The target is a PemK/MazF family toxin from a type II toxin-antitoxin system of Alphaproteobacteria.

Target sequence: MKRGAVVLAVVPGEYGKPRPAVVVQSNLFIPHHPSIIICPITSELQDTPISRLPVHSTKKNGLHLPSEIMIDKVIALHRKRIGPVIGALDEDTMLQLSRLLATFLGIAG

The binder is an antibody Fv, with VH and VL each numbered sequentially rather than by an antibody scheme.

Starting design: VH: EVQLVESGAEVKKPGSSVKVSCKASGDYFNFYPMSWVRQAPGQGLEWMGGIIPIDDIANYAQKFQGRVTITADESTSTAYMELSSLRSEDTAVYYCARSGYVEGSEKPAYGAMGVWGQGTTVTVSS VL: QSALTQPASVSGSLGQSVTISCTGSSSNIGGYNDVSWYQQHPGKAPNLMIYDSNRASGVSNRFSGSKSGNTASLTISGLQAEDEADYYCSSAASPTTFVFGGGTKLTVL

A model of the two together, with the target as the first chain:
Amino acid sequence: MKRGAVVLAVVPGEYGKPRPAVVVQSNLFIPHHPSIIICPITSELQDTPISRLPVHSTKKNGLHLPSEIMIDKVIALHRKRIGPVIGALDEDTMLQLSRLLATFLGIAG
Amino acid sequence: EVQLVESGAEVKKPGSSVKVSCKASGDYFNFYPMSWVRQAPGQGLEWMGGIIPIDDIANYAQKFQGRVTITADESTSTAYMELSSLRSEDTAVYYCARSGYVEGSEKPAYGAMGVWGQGTTVTVSS
Amino acid sequence: QSALTQPASVSGSLGQSVTISCTGSSSNIGGYNDVSWYQQHPGKAPNLMIYDSNRASGVSNRFSGSKSGNTASLTISGLQAEDEADYYCSSAASPTTFVFGGGTKLTVL
Repeated sequence: MKRGAVVLAVVPGEYGKPRPAVVVQSNLFIPHHPSIIICPITSELQDTPISRLPVHSTKKNGLHLPSEIMIDKVIALHRKRIGPVIGALDEDTMLQLSRLLATFLGIAG
Repeated sequence: EVQLVESGAEVKKPGSSVKVSCKASGDYFNFYPMSWVRQAPGQGLEWMGGIIPIDDIANYAQKFQGRVTITADESTSTAYMELSSLRSEDTAVYYCARSGYVEGSEKPAYGAMGVWGQGTTVTVSS
Repeated sequence: QSALTQPASVSGSLGQSVTISCTGSSSNIGGYNDVSWYQQHPGKAPNLMIYDSNRASGVSNRFSGSKSGNTASLTISGLQAEDEADYYCSSAASPTTFVFGGGTKLTVL
């Protein structure tokens, strides 16, 4: 599992329903840290440019429907809540996601 | 590729309890919800309840509320169903089944039971 | 009594098509509940065949599922002797909340 992996994740309070999510944690901390930071992915599209990043479904990313990465819902989950890897986002998408996270979190300013 | 292996057949007297186990192979035991379904001889399938192991949240069909307890043990990858105050009508085959993502599908199957145990026969007789 | 109604039996000849109905209400099949179909041969555990309109892994394309209003349907085309079994529909309000139909015995003539 690396940064940019698309995994199934069980977020607390969602009745055990797995949902796709992208790993956004630094690769330096993924192997041994007790939590994994993810952005959930949803097929409920809102088209809000800073809080959502559109992503097409592809064989490589493992998504089944046109979706959005939810930047505004970035969360740390206990490692137990991270299920199988179903795919990975491409480098261009991860670059855009990283820029949006920095903007949303106020890191660049 | 995951397999569910249930405990052996049981013969019980009315008024007693039975506890059936369901051991899952493979990874991610806590990740997948687990249900218990029974089938009396010559009858249809009847959902009894299920558990979300990672949250330790169990839900029960109204018919069994108060008599059934469903638990999970992550350390042994085993789910349990305990049915108390047994009656002759509880004679049935008891299946465990895992829901959630179904391998090889075009999309995830959150509301479907994709993997089933072999069934445990429980006979309740005087 | 089941909240989902199936015919007690259906029959069809080798090579023909048969459709098994599953009728519920707007609170289950007619709503957002997932609908699935299971095949059970005598003495065996049930086997998932269809969830919504998708086939489970390894299931022949002769099996298809659909729903319209409050009725879900399982269609089996090109009937074969091994299709003779009991078939159950199920509706799920969540990954741990299910109800089954009463079951349908399929006889292949």

The site on the target combines a nonpolar patch (Leu8, Val10, Pro18, Gly83 and Pro84) with the basic residues Lys17, Lys80 and Arg81 and a loop carrying His64. Every structure and binding outcome described here is computed, not measured.

## Candidate 1: VH 31 and 106

VH Phe31 in CDR-H1 lies against target Leu8 to Val10, Pro18 and Arg81 to Pro84, while the backbone of VH Glu106 in CDR-H3 hydrogen-bonds to target His64. What happens with Phe31→Ser and Glu106→Ser together?

Result: The pair is predicted to be severely damaging, and no reliable bound arrangement emerges. Stripping a large nonpolar side chain from the patch is a plausible cause, but the two changes cannot be separated. The starting design remains the working design.

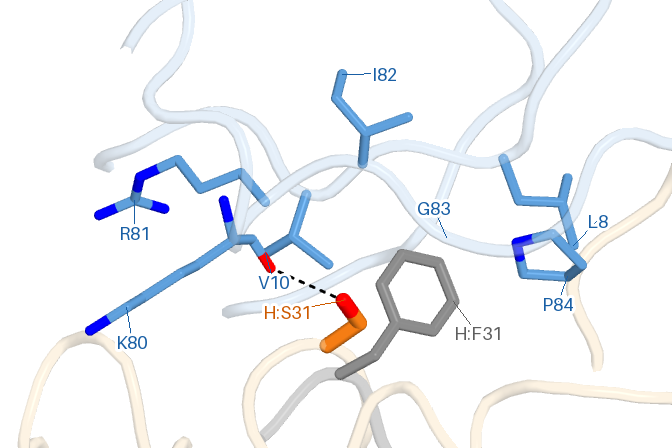
VH Phe31→Ser, with the old side chain gray, the new one orange, and target residues including Val10, Arg81 and Pro84 blue. Here and below, any dashes link polar atoms that lie close in one sampled model; the text follows the consensus of the predictions, so the two can differ.

## Candidate 2: VH 31

VH Phe31→Ile replaces that same ring on the nonpolar patch with a smaller, branched hydrocarbon. Does the patch need an aromatic partner here?

Result: This candidate is expected to be a stronger binder and becomes the working design. Ile31 touches target Val10, Arg81 and Gly83, and VH Ile54 now reaches Val10 too. The more compact side chain may let neighboring loops settle closer while keeping the contact nonpolar.

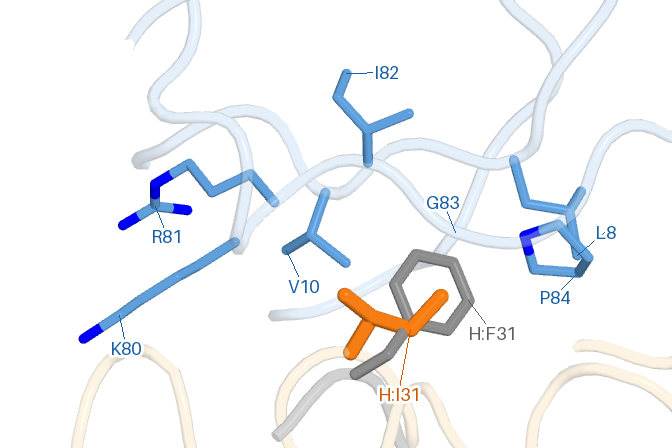
VH Phe31→Ile beside target Leu8, Val10 and Lys80 to Pro84.

## Candidate 3: VH 107

VH Lys107 in CDR-H3 rests against target His64. How does the loop take Lys107→Pro?

Result: The change is disfavored by the calculation and is dropped. Proline only grazes His64, and its ring may restrict the backbone in a way that suits this loop poorly.

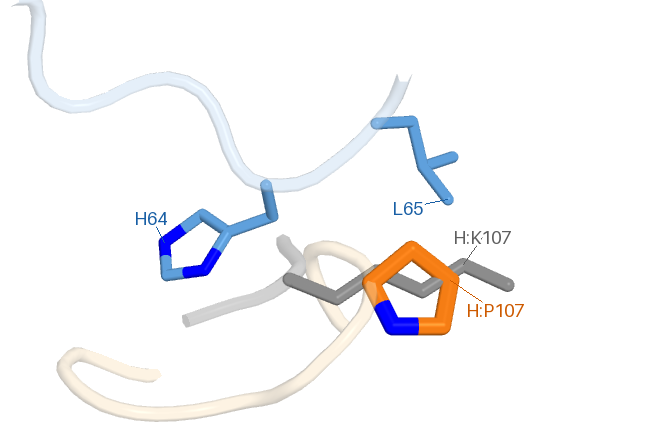
VH Lys107→Pro near target His64 and Leu65, with the old binder overlaid on the new pose.

## Candidate 4: An amide at VH 54

VH Ile54 in CDR-H2 sits against target Val10 and Arg81. With one neighbor nonpolar and the other charged, what does Ile54→Gln do?

Result: A much weaker binder is expected, with no dependable placement on the target, so Ile54 stays. A polar amide probably makes a poor partner for valine and the hydrocarbon stem of arginine.

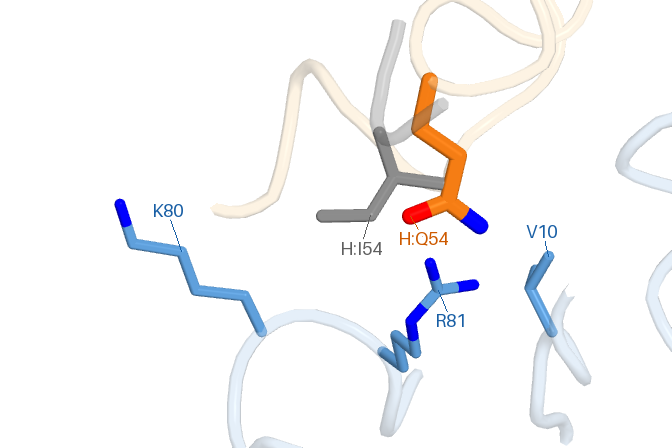
VH Ile54→Gln with target Val10, Lys80 and Arg81.

## Candidate 5: VH 34

VH Met34 belongs to CDR-H1 but makes no lasting contact with the target. Does the bulkier ring of Met34→Phe matter?

Result: It is predicted to be tolerated, without clear gain, and is not carried forward. Phe34 also stays off the target. The backbone of VH Ser105 gains a hydrogen bond to target His64 while VH Ile54 loses target Val10, indirect effects that may cancel.

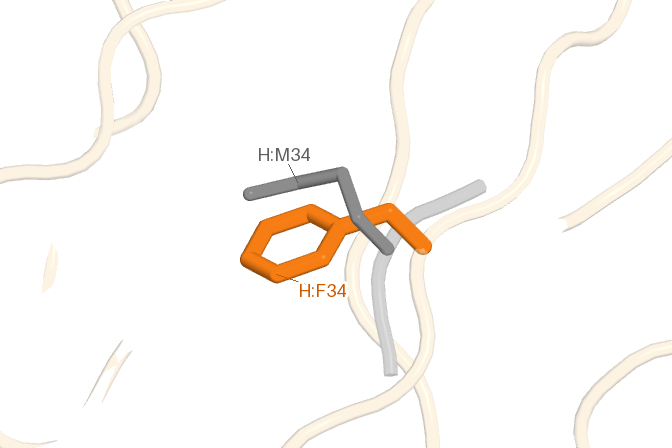
VH Met34→Phe, with no target residue near enough to draw.

## Candidate 6: VH 54 and VL 53

VH Ile54→Val shortens the side chain touching target Val10 and Arg81, and VL Ser53→Thr alters a CDR-L2 residue with no steady contact. How does the pair fare?

Result: The calculation has no real preference, and the working design stands. Val54 meets target Val10, Lys80 and Arg81, while VL Thr53 remains uninvolved. Valine branches at the beta carbon as isoleucine does, which probably preserves the fit.

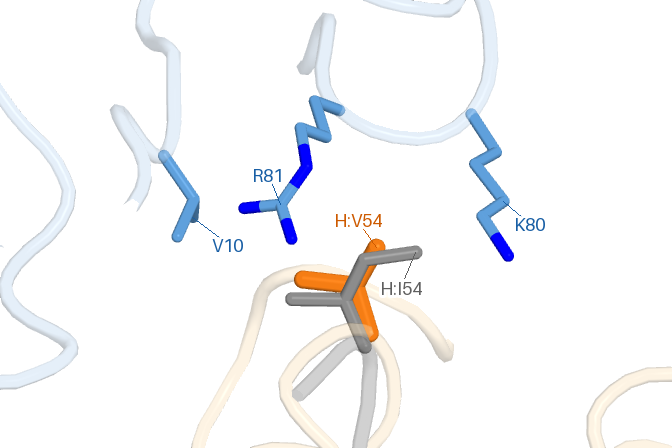
VH Ile54→Val beside target Val10, Lys80 and Arg81.

## Candidate 7: An isomer at VH 54

VH Ile54→Leu keeps the size of the residue against target Val10 and Arg81 but moves its branch one carbon outward. Can the site tell the difference?

Result: Leucine is strongly disfavored by the calculation, which finds no convincing complex, and it is set aside. Since valine is tolerated, shape near the backbone appears to matter as well as hydrophobicity.

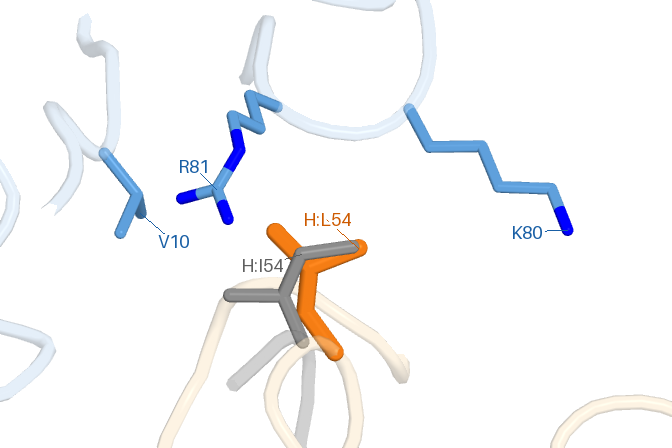
VH Ile54→Leu with target Val10, Lys80 and Arg81.

## Candidate 8: A charge at VH 54

VH Ile54 touches target Val10 and the positively charged Arg81. What comes of offering a negative charge through Ile54→Asp?

Result: The change is predicted to be very damaging, leaving no trustworthy bound model, and is not kept. Burying a carboxylate against valine is likely costly, and VH Asp55 already supplies a salt bridge to Arg81.

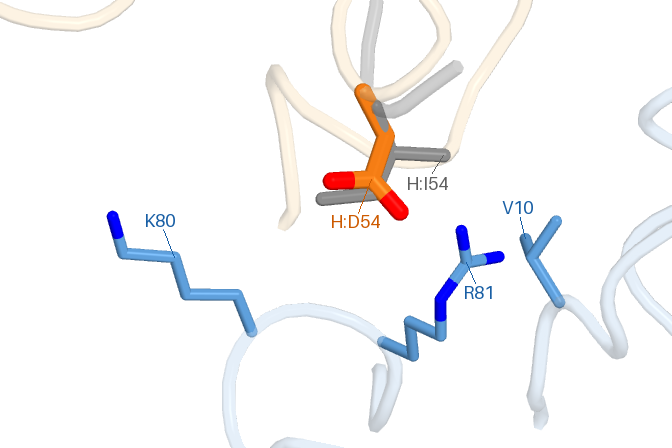
VH Ile54→Asp overlaid on the earlier design's pose, near target Val10, Lys80 and Arg81.

## Candidate 9: VH 28

VH Tyr28 in CDR-H1 lies on target Gly83 and Pro84. What follows from Tyr28→Thr, which keeps a hydroxyl on a smaller frame?

Result: This candidate is expected to be a far weaker binder and cannot be placed with confidence, so Tyr28 is retained. Glycine and proline offer a good surface for a flat ring, which threonine is probably too short to cover.

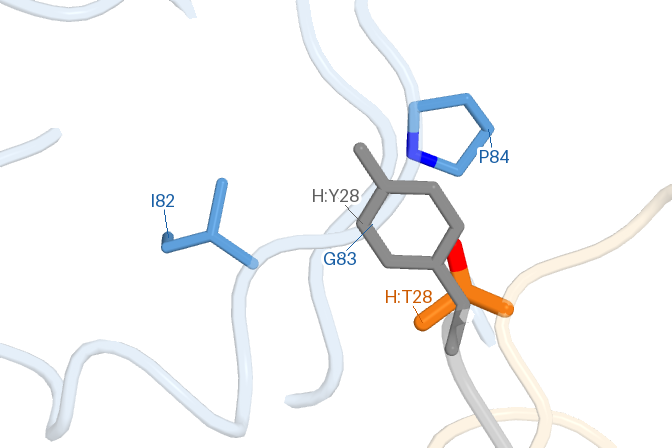
VH Tyr28→Thr beside target Ile82, Gly83 and Pro84.

## Candidate 10: VH 110

VH Tyr110 in CDR-H3 contacts target Lys17 and Pro18 and hydrogen-bonds to the Pro18 backbone. What is the effect of Tyr110→Ala?

Result: The change is predicted to be tolerated but brings no advantage, so the working design keeps tyrosine. Ala110 has no lasting contact, while VH Tyr32 picks up target Leu8. That may compensate, or Tyr110 may contribute less than its contacts suggest.

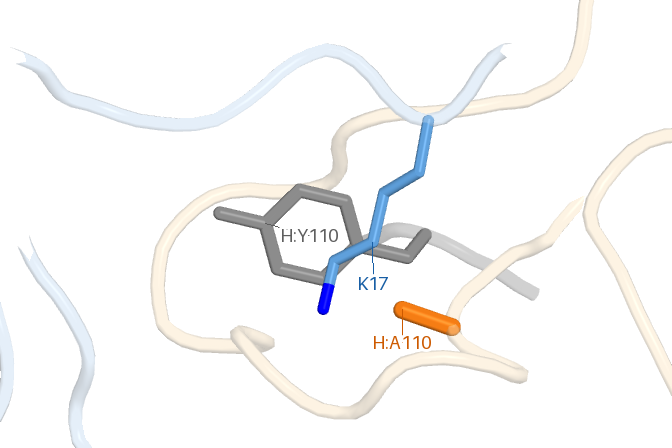
VH Tyr110→Ala near target Lys17, with the old binder overlaid on the new pose.

## Candidate 11: VH 107 and VL 98

VH Lys107 leans on target His64, whereas VL Phe98 in CDR-L3 has no steady target contact. What happens when both shrink, through VH Lys107→Ser and VL Phe98→Thr?

Result: The pair is predicted to be highly advantageous, and both changes enter the working design. The binder shifts, leaving Ser107 just brushing target Lys17. VH Tyr32 gains target Leu8, VH Tyr101 gains Pro20 and VH Glu103 gains Leu63, while VH Tyr110 stops packing against Lys17 and Pro18. Removing bulk may let CDR-H3 seat differently, although neither change can be credited alone.

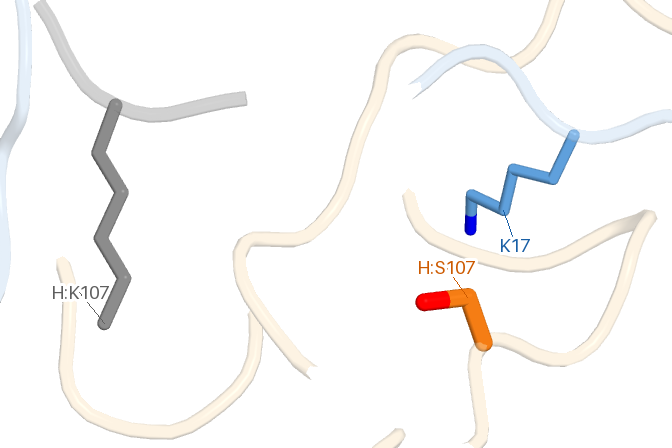
VH Lys107→Ser near target Lys17, with the old binder overlaid on the new pose.

## Candidate 12: VH 30

VH Asn30 in CDR-H1 only just reaches target Lys80. What does the extra methylene of Asn30→Gln do?

Result: Binding is expected to be about the same, and Asn30 stays. Gln30 hydrogen-bonds to the Lys80 backbone, but VH Ile31 loses target Pro18. The new bond may do little more than replace one to water.

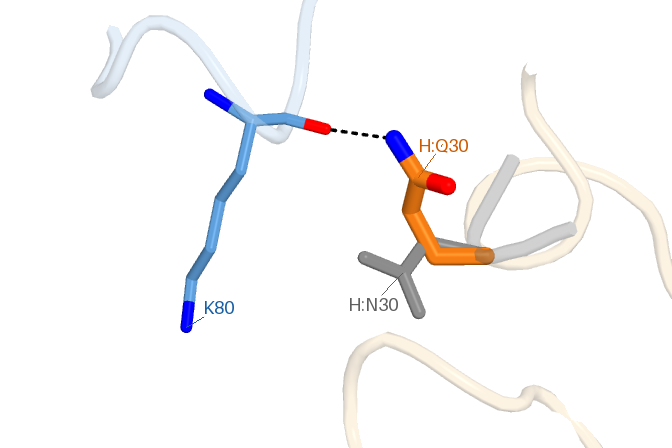
VH Asn30→Gln beside target Lys80.

## Candidate 13: A charge at VH 28

VH Tyr28 still covers target Gly83 and Pro84. Arginine also has a flat end group, so can Tyr28→Arg serve here?

Result: The calculation strongly disfavors it, and it is discarded. Arg28 touches Gly83 and hydrogen-bonds to the target Ile82 backbone but gives up Pro84, while VH Ile31 loses target Pro18 and Gly83. The polar bond apparently cannot repay the lost packing.

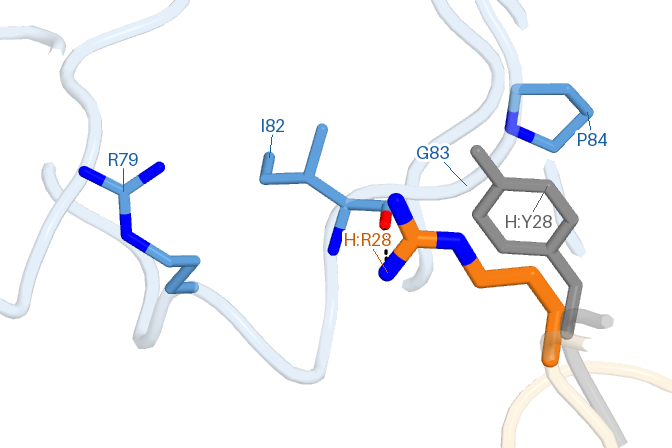
VH Tyr28→Arg with target Arg79, Ile82, Gly83 and Pro84.

## Candidate 14: An amide at VH 31

In the working design, VH Ile31 contacts target Val10, Pro18, Arg81 and Gly83. How does the longer, polar side chain of Ile31→Gln compare?

Result: A much weaker binder is expected, so Ile31 remains. Gln31 keeps Val10 and Gly83 and hydrogen-bonds to the target Lys80 backbone, but it loses Pro18 and Arg81, and VH Tyr32 leaves target Leu8. Nonpolar fit again seems worth more than an added hydrogen bond.

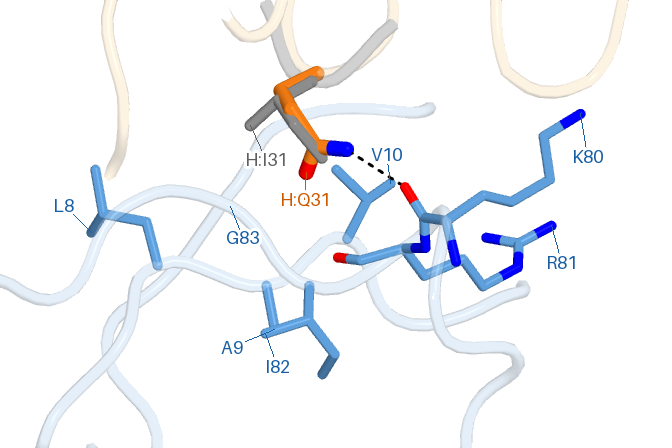
VH Ile31→Gln among target Leu8 to Val10 and Lys80 to Gly83.

## Candidate 15: VH 32 and VL 98

VH Tyr32 in CDR-H1 touches target Leu8 and Pro18, and VL Thr98 has no lasting contact. What happens when VH Tyr32→Phe removes a hydroxyl and VL Thr98→Phe restores the original ring?

Result: Together they are predicted to be very damaging, and neither is kept. The binder shifts, and Phe32 holds Leu8 but trades Pro18 for target Pro84, while VL Phe98 stays off the target. VH Ile31 loses target Pro18, VH Tyr101 loses Pro20 and VH Glu103 loses Leu63. The Pro20 and Leu63 contacts arrive with candidate 11, which suggests an indirect role for VL 98, but the missing hydroxyl could also be responsible.

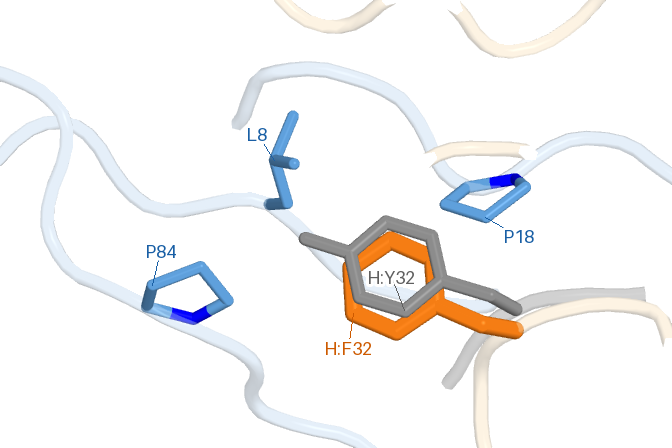
VH Tyr32→Phe beside target Leu8, Pro18 and Pro84.

## What the target wants

The best design overall is candidate 11, carrying VH Phe31→Ile, VH Lys107→Ser and VL Phe98→Thr. It is expected to be a far stronger binder than the starting design, though its modelled interface is only moderately confident.

Final design: VH: EVQLVESGAEVKKPGSSVKVSCKASGDYFNIYPMSWVRQAPGQGLEWMGGIIPIDDIANYAQKFQGRVTITADESTSTAYMELSSLRSEDTAVYYCARSGYVEGSESPAYGAMGVWGQGTTVTVSS VL: QSALTQPASVSGSLGQSVTISCTGSSSNIGGYNDVSWYQQHPGKAPNLMIYDSNRASGVSNRFSGSKSGNTASLTISGLQAEDEADYYCSSAASPTTTVFGGGTKLTVL

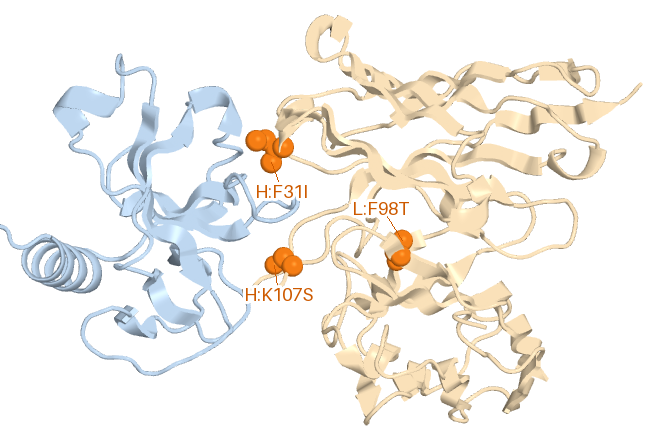
The final complex, with the target pale blue, the binder pale orange and the side chains that differ from the start as orange spheres.

On the target's nonpolar patch, the predictions favor an aromatic ring at VH 28 over Gly83 and Pro84, a compact hydrophobic residue at VH 31, and beta-branched isoleucine or valine at VH 54 against Val10 and Arg81.

The final model also has VH Tyr32 and Tyr101 on target Leu8 and Pro18, and VH Asp55 paired with target Arg81. VH Glu103 hydrogen-bonds with target Ser43, His64 and Leu65, VH Ser105 with target Glu44, and VL Pro95 and Thr96 rest on target Tyr15. None of these binder residues is tested alone.

The predictions favor small polar residues at VH 107 and VL 98 as a pair, and they tolerate the changes tried at VH 30, 34 and 110 and VL 53. They argue against threonine or arginine at VH 28, polar residues at VH 31 and 54, leucine at VH 54 and proline at VH 107. Above all, they disfavor giving up well-shaped nonpolar packing to gain a hydrogen bond.